Scientist: How does this nanobody sit on its target, a flavodoxin-like domain-containing protein from Eubacteriales?

Target sequence: MKIAIRYQSRGGNTKTVAEAISKIAGVRAQAIGVPLEEPVDLLYVGGGVYKWDIDPDLKAYLRTLDSNLVKSIAAFSTAGGMDGARKIGALAKEKGICVCEKTLPVKVFLTNHAAFGSKGYFDLSEKQLHAVREFVKNTAGQ

Starting nanobody: DVQLQASGGGSVQAGGSLRLSCVASQNISSIFLMGWYRQVPGSQRERVALITRAGADYAGSVEGRFTISRDNAKNSIYLQMNNLKPEDSAVYYCRALKGEEYWGQGTQVTVSS

Here is the predicted structure of the unmutated complex.
Amino acid sequence: MKIAIRYQSRGGNTKTVAEAISKIAGVRAQAIGVPLEEPVDLLYVGGGVYKWDIDPDLKAYLRTLDSNLVKSIAAFSTAGGMDGARKIGALAKEKGICVCEKTLPVKVFLTNHAAFGSKGYFDLSEKQLHAVREFVKNTAGQ
Amino acid sequence: DVQLQASGGGSVQAGGSLRLSCVASQNISSIFLMGWYRQVPGSQRERVALITRAGADYAGSVEGRFTISRDNAKNSIYLQMNNLKPEDSAVYYCRALKGEEYWGQGTQVTVSS
Repeated sequence: MKIAIRYQSRGGNTKTVAEAISKIAGVRAQAIGVPLEEPVDLLYVGGGVYKWDIDPDLKAYLRTLDSNLVKSIAAFSTAGGMDGARKIGALAKEKGICVCEKTLPVKVFLTNHAAFGSKGYFDLSEKQLHAVREFVKNTAGQ
Repeated sequence: DVQLQASGGGSVQAGGSLRLSCVASQNISSIFLMGWYRQVPGSQRERVALITRAGADYAGSVEGRFTISRDNAKNSIYLQMNNLKPEDSAVYYCRALKGEEYWGQGTQVTVSS
């Protein structure tokens, strides 16, 4: 199975989640500006939620994808209240890409420096790390 | 590592047009995303338009009036700005996303009533 991981992150919270997925899946996490060098079976793709929407960069990235390049996606997101991962999945479906039903929406609280973007590498809680492991297991069969 | 040079700003009366240009130091066919942002003093930079090989995306406030385009042969993107309004007055910045984010120096657009 060919797996890739791509993320959009302003403050680093989504990058932290992508790197946790990377550690479990054994695949380097890279920003959305890095092209896929070959077709993949599963793309983990994620982003932050800003002003109740995903970042326009991520929307533009999703529009460049197609089912010949990416067989399926598994979406993840960071937000205080909105499920950005569901929005990512919906846009990928418009491109004809298969979408894993399981998503990984990670809640981020302002008291954890999310509002300042000061820690792109802020540690996930044990509960959040468990959720990441279950997400990878249910999407990649690991 | 991508250098961007923006030009074409200036002063114009409301209802007028301007065309901004941004030249990249690298072949833009290798650049995933390019775009235009603008900033008025005291505010954050805001997206105006983005372009990828899959097409263009616009802020709602400029849709129908502004057009972003690419010319790969000239390593350039453009912003055609029509029916300009005083609210469009800002410093306009070119941006490229190629793994890392790169910014141009900006060009001033001033629209008079």

Colleague: Mostly against a helical stretch. The structures and outcomes all come from computation, with nothing measured, and numbering is sequential along each chain.

In CDR1, Phe32 rests on target Gly33 and Tyr61, and Leu33 on target Asp57. Framework Arg47 and CDR2's Leu50 meet target Pro56. Also in CDR2, Thr52 and Ala54 touch target Thr64, while Ala54 and the binder's own Asp57 meet target Arg63, the latter through a salt bridge. In CDR3, Arg95 pairs with target Asp57, Leu97 lies against it, and Gly99 makes a backbone hydrogen bond to Gly33 in a target loop.

Scientist: What do F32L, L33R and G99L do together?

Colleague: The combination is predicted to be strongly deleterious. The mutant cannot be placed reliably, so its contacts are unknown. It removes the ring beside target Tyr61, puts a charge at 33 and stiffens the backbone that bonds to target Gly33. Any of these could hurt.

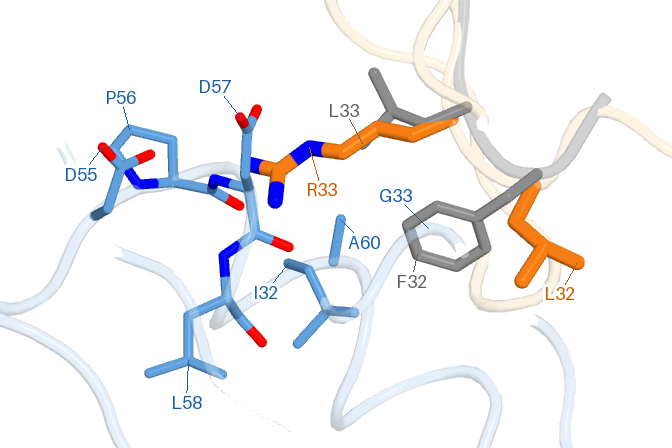
F32L and L33R overlaid on the parent's pose near target Gly33 and Asp57, with old side chains gray, new ones orange and target residues blue. Each close-up shows one of several predicted models, with close polar atoms joined by dashes; the discussion ignores those that don't recur across predictions.

Scientist: And D57A in CDR2?

Colleague: It is predicted to be deleterious, and the pose becomes uncertain. Alanine cannot form the salt bridge to target Arg63, which suggests that this charge pair helps anchor CDR2.

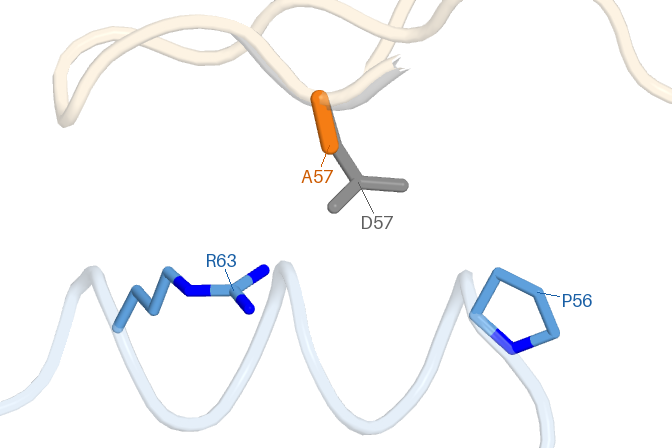
Binder mutation D57A with target Pro56 and Arg63.

Scientist: What about A54E with D57L?

Colleague: That pair is predicted to be highly deleterious. No dependable pose emerges. Leucine also gives up the bridge to target Arg63, and a glutamate at neighbouring 54 apparently cannot compensate.

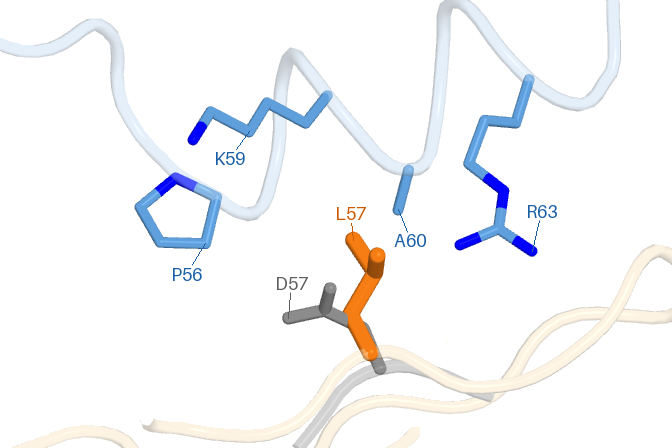
Binder mutation D57L with target Lys59, Ala60 and Arg63.

Scientist: How does the mutant with F32L, R95S and G99V fare?

Colleague: It is predicted to be strongly deleterious, with its placement unresolved. Serine cannot replace Arg95's salt bridge to target Asp57, but the ring at 32 and the flexible glycine go too, so the blame cannot be assigned.

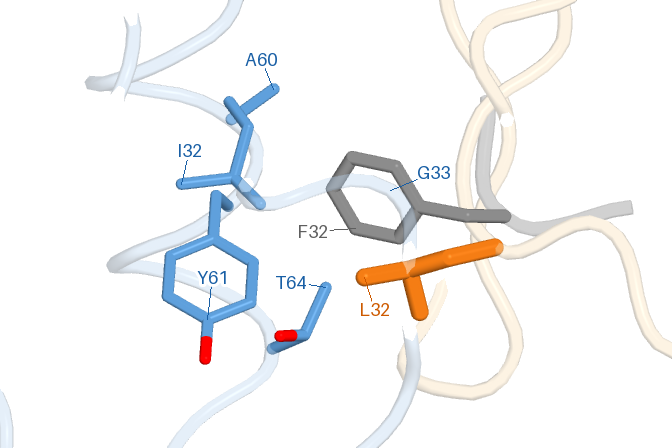
F32L with target Gly33, Tyr61 and Thr64.

Scientist: And R53I in CDR2?

Colleague: This mutation is predicted to be beneficial. Arg53 has no consistent partner, whereas isoleucine settles against target Thr64, plausibly adding nonpolar contact at the end of the helical patch. This mutant becomes the parent.

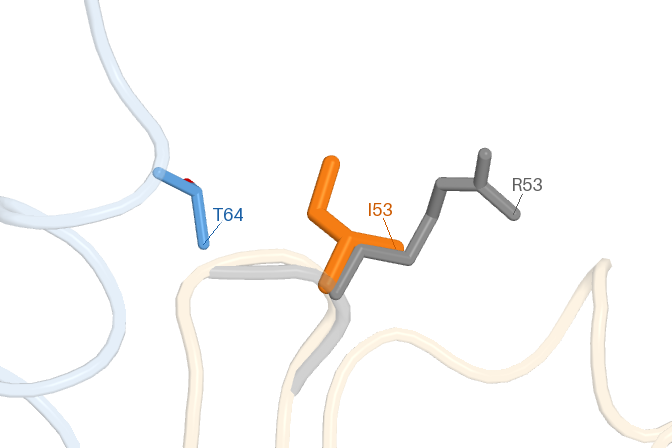
R53I with target Thr64.

Scientist: What does T52L do next door?

Colleague: On this parent it is predicted to be strongly deleterious. Thr52 sits against target Thr64, and with leucine the model finds no clear pose. The longer side chain may not fit this arrangement.

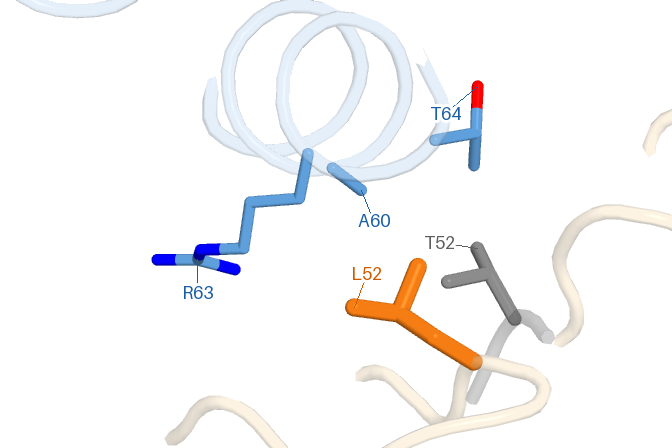
T52L with target Ala60, Arg63 and Thr64.

Scientist: Suppose T52L comes with L33F and K98S?

Colleague: The trio is predicted to be highly deleterious, again without a trustworthy pose. It enlarges the side chains facing target Asp57 and Thr64, and removes a lysine that only grazes target Gly33. The other two mutations do not rescue Leu52 here.

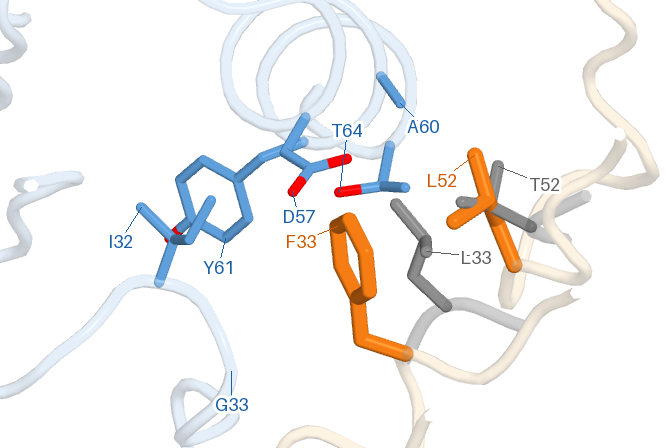
L33F and T52L with target Ile32, Asp57, Ala60 and Thr64.

Scientist: What about L33R with L97K?

Colleague: Together they are predicted to be strongly deleterious. Both leucines lie against target Asp57, so positive charges might seem suitable, yet the pose is left undefined. Arg95 already pairs with that aspartate, and more cations may crowd it while sacrificing nonpolar packing.

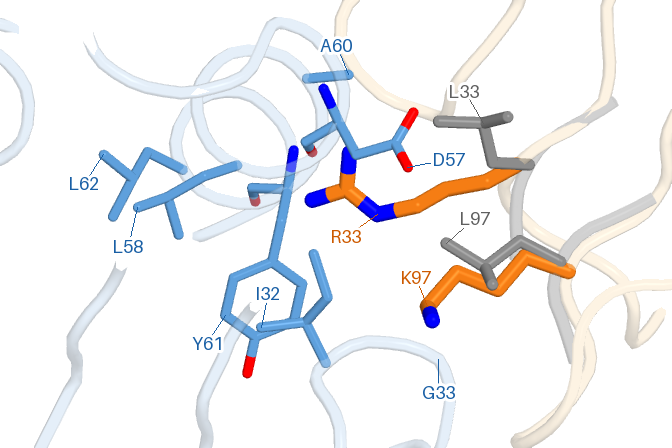
L97K and L33R overlaid on the parent's pose near target Ile32, Gly33 and Asp57.

Scientist: And L33T, L50G and I53T?

Colleague: This set is predicted to be deleterious. Thr33 only brushes target Asp57, Gly50 loses target Pro56, and Thr53 loses target Thr64. Binder Arg47 gains a salt bridge to target Asp57, which seemingly cannot repay the lost packing.

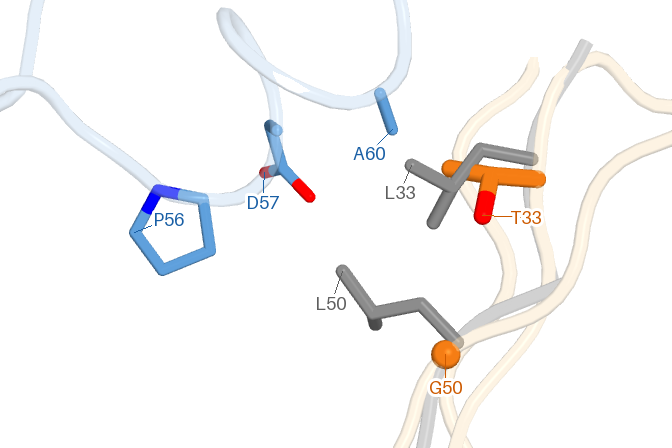
L33T and L50G with target Pro56, Asp57 and Ala60.

Scientist: What happens with I53R and G99D?

Colleague: The pair is predicted to be beneficial and is carried forward. Arg53 now touches target Thr64 and hydrogen-bonds to its backbone. Asp99 trades glycine's hydrogen bond for light contact with target Ala31 and Val34, and Leu97 gains target Ile32. Only G99D separates this mutant from the start, so it accounts for the gain over that design, perhaps by reseating CDR3.

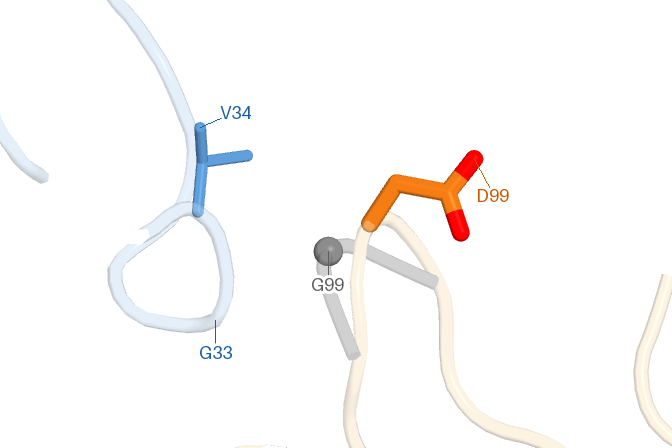
G99D with target Gly33 and Val34.

Scientist: How about L33F, T52L and E100D?

Colleague: These are predicted to be strongly beneficial, giving a new parent with a shifted pose. Phe33 spans target Ile32 and Asp57, and Leu52 packs against target Ala60 and Thr64, which Thr52 was by now only skimming. Phe32 gains target Pro35 and Thr64, and framework Tyr37 hydrogen-bonds to target Asp57. Leu50, Ala54 and Leu97 lose their respective contacts with target Pro56, Arg63 and Asp57.

Position 100 has no steady partner before or after, and no mutation is isolated. Since L33F and T52L fared badly earlier, their value seems to depend on the surrounding residues, here Arg53, Lys98, Asp99 and Asp100.

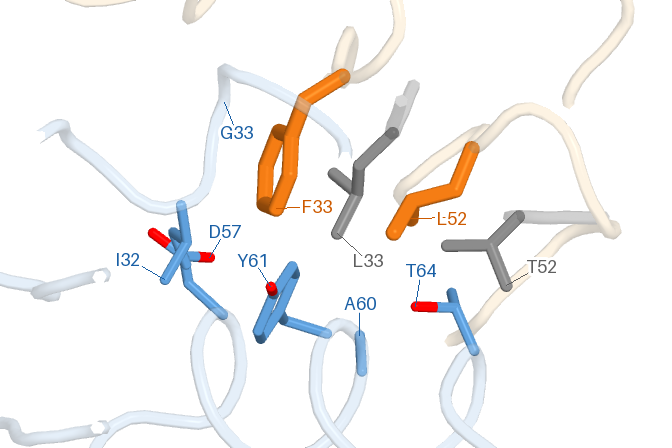
L33F and T52L with target Ile32, Asp57, Ala60 and Thr64.

Scientist: And F33L, L52T and D99E?

Colleague: That mutant is predicted to be deleterious. Leu33 loses target Ile32, and Thr52 loses target Ala60. In the parent, Asp99 forms a salt bridge with target Arg28, touches Gln30 and Val34, and hydrogen-bonds to Ala31's backbone; the longer glutamate merely skims that loop. The pose moves, restoring some older contacts but losing the recent gains of Phe32 and Tyr37. Both bulk and the acid's length may matter.

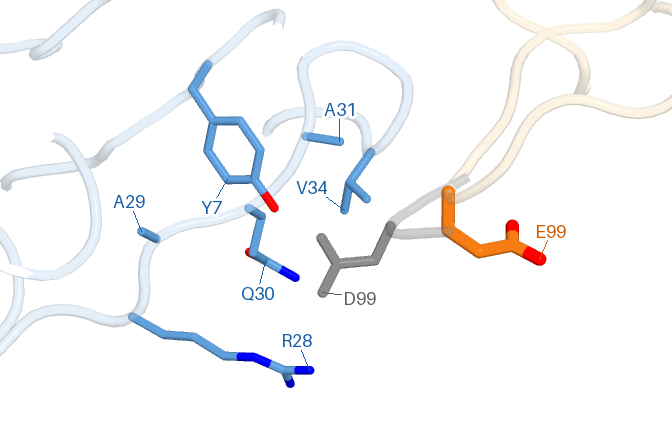
D99E with target Arg28, Gln30, Ala31 and Val34.

Scientist: What do A54S and E101T do?

Colleague: They are predicted to be highly deleterious, leaving no credible pose. Ala54 hardly reaches target Thr64, and CDR3's Glu101 only grazes target Phe116 and Gly117, so the contacts don't explain this result.

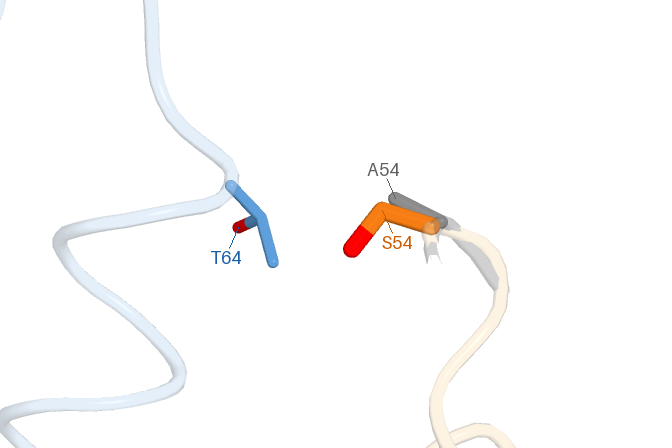
A54S with target Thr64.

Scientist: What about F33L, R53N and K98R?

Colleague: This combination is predicted to be strongly deleterious, and its placement is unclear. It removes the ring against target Ile32 and the arginine that now lies on target Pro35 and pairs with Glu37. Asparagine is short and uncharged, so it cannot keep that bridge. K98R alters a marginal contact but could also contribute.

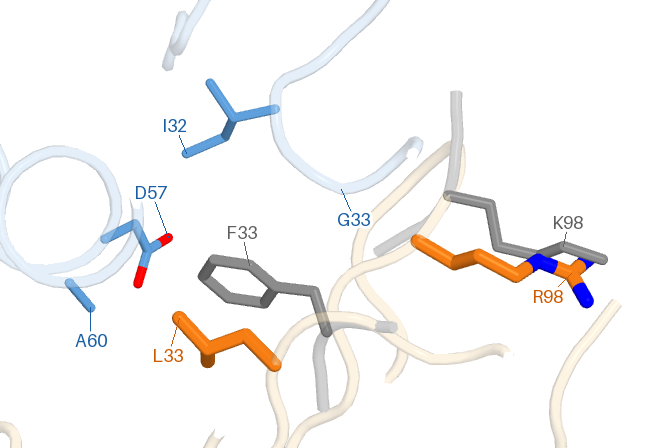
F33L and K98R with target Ile32, Gly33 and Asp57.

Scientist: And L97T with E101S?

Colleague: The pair is predicted to be highly deleterious, with no well-defined pose. Leu97 covers target Gly33, which a short, polar threonine may do poorly. However, both mutants lacking Glu101 fare badly, so that lightly contacting residue may matter too.

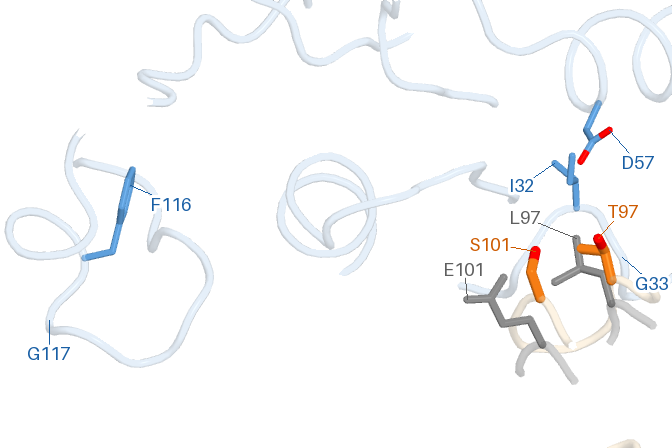
L97T and E101S with target Gly33, Asp57, Phe116 and Gly117.

Scientist: Which design comes out best overall?

Colleague: The one carrying L33F, T52L, G99D and E100D, with Arg53 restored. Its interface is confidently modelled, and it is predicted to be far better than the start.

Final nanobody: DVQLQASGGGSVQAGGSLRLSCVASQNISSIFFMGWYRQVPGSQRERVALILRAGADYAGSVEGRFTISRDNAKNSIYLQMNNLKPEDSAVYYCRALKDDEYWGQGTQVTVSS

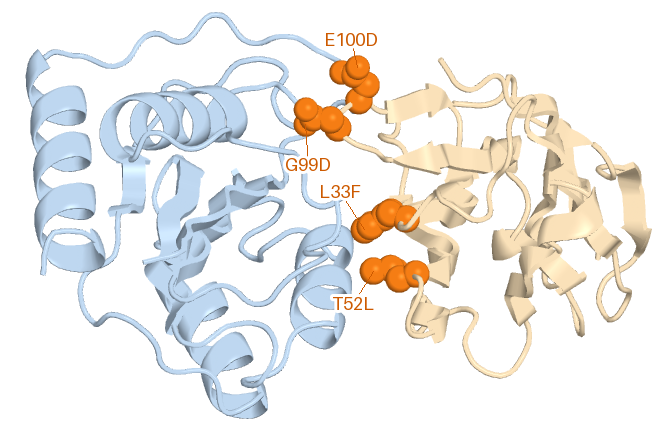
The whole final complex, with the target pale blue, the binder pale orange and side chains that differ from the start as orange spheres.

Scientist: So what does this target want from a binder?

Colleague: The predictions favor nonpolar packing framed by charge pairs. Phe32, Phe33, Leu52 and Leu97 cover the surface around target Ile32, Gly33, Pro35, Ala60, Tyr61 and Thr64. Binder Asp57 pairs with target Arg63, Arg95 with target Asp57, Arg53 with target Glu37, and Asp99 with target Arg28. Tyr37 adds a hydrogen bond to target Asp57 and joins Arg95 and Trp103 against target Phe116.

They disfavor removing the acid at binder position 57. With less certainty, because the mutations come in groups, they also disfavor positive charges at 33 and 97, shrinking the nonpolar side chains, lengthening Asp99 and replacing Glu101. Bulk at 33 and 52 is favored only with suitable neighbours, so those positions are best judged together with the rest of CDR2 and CDR3.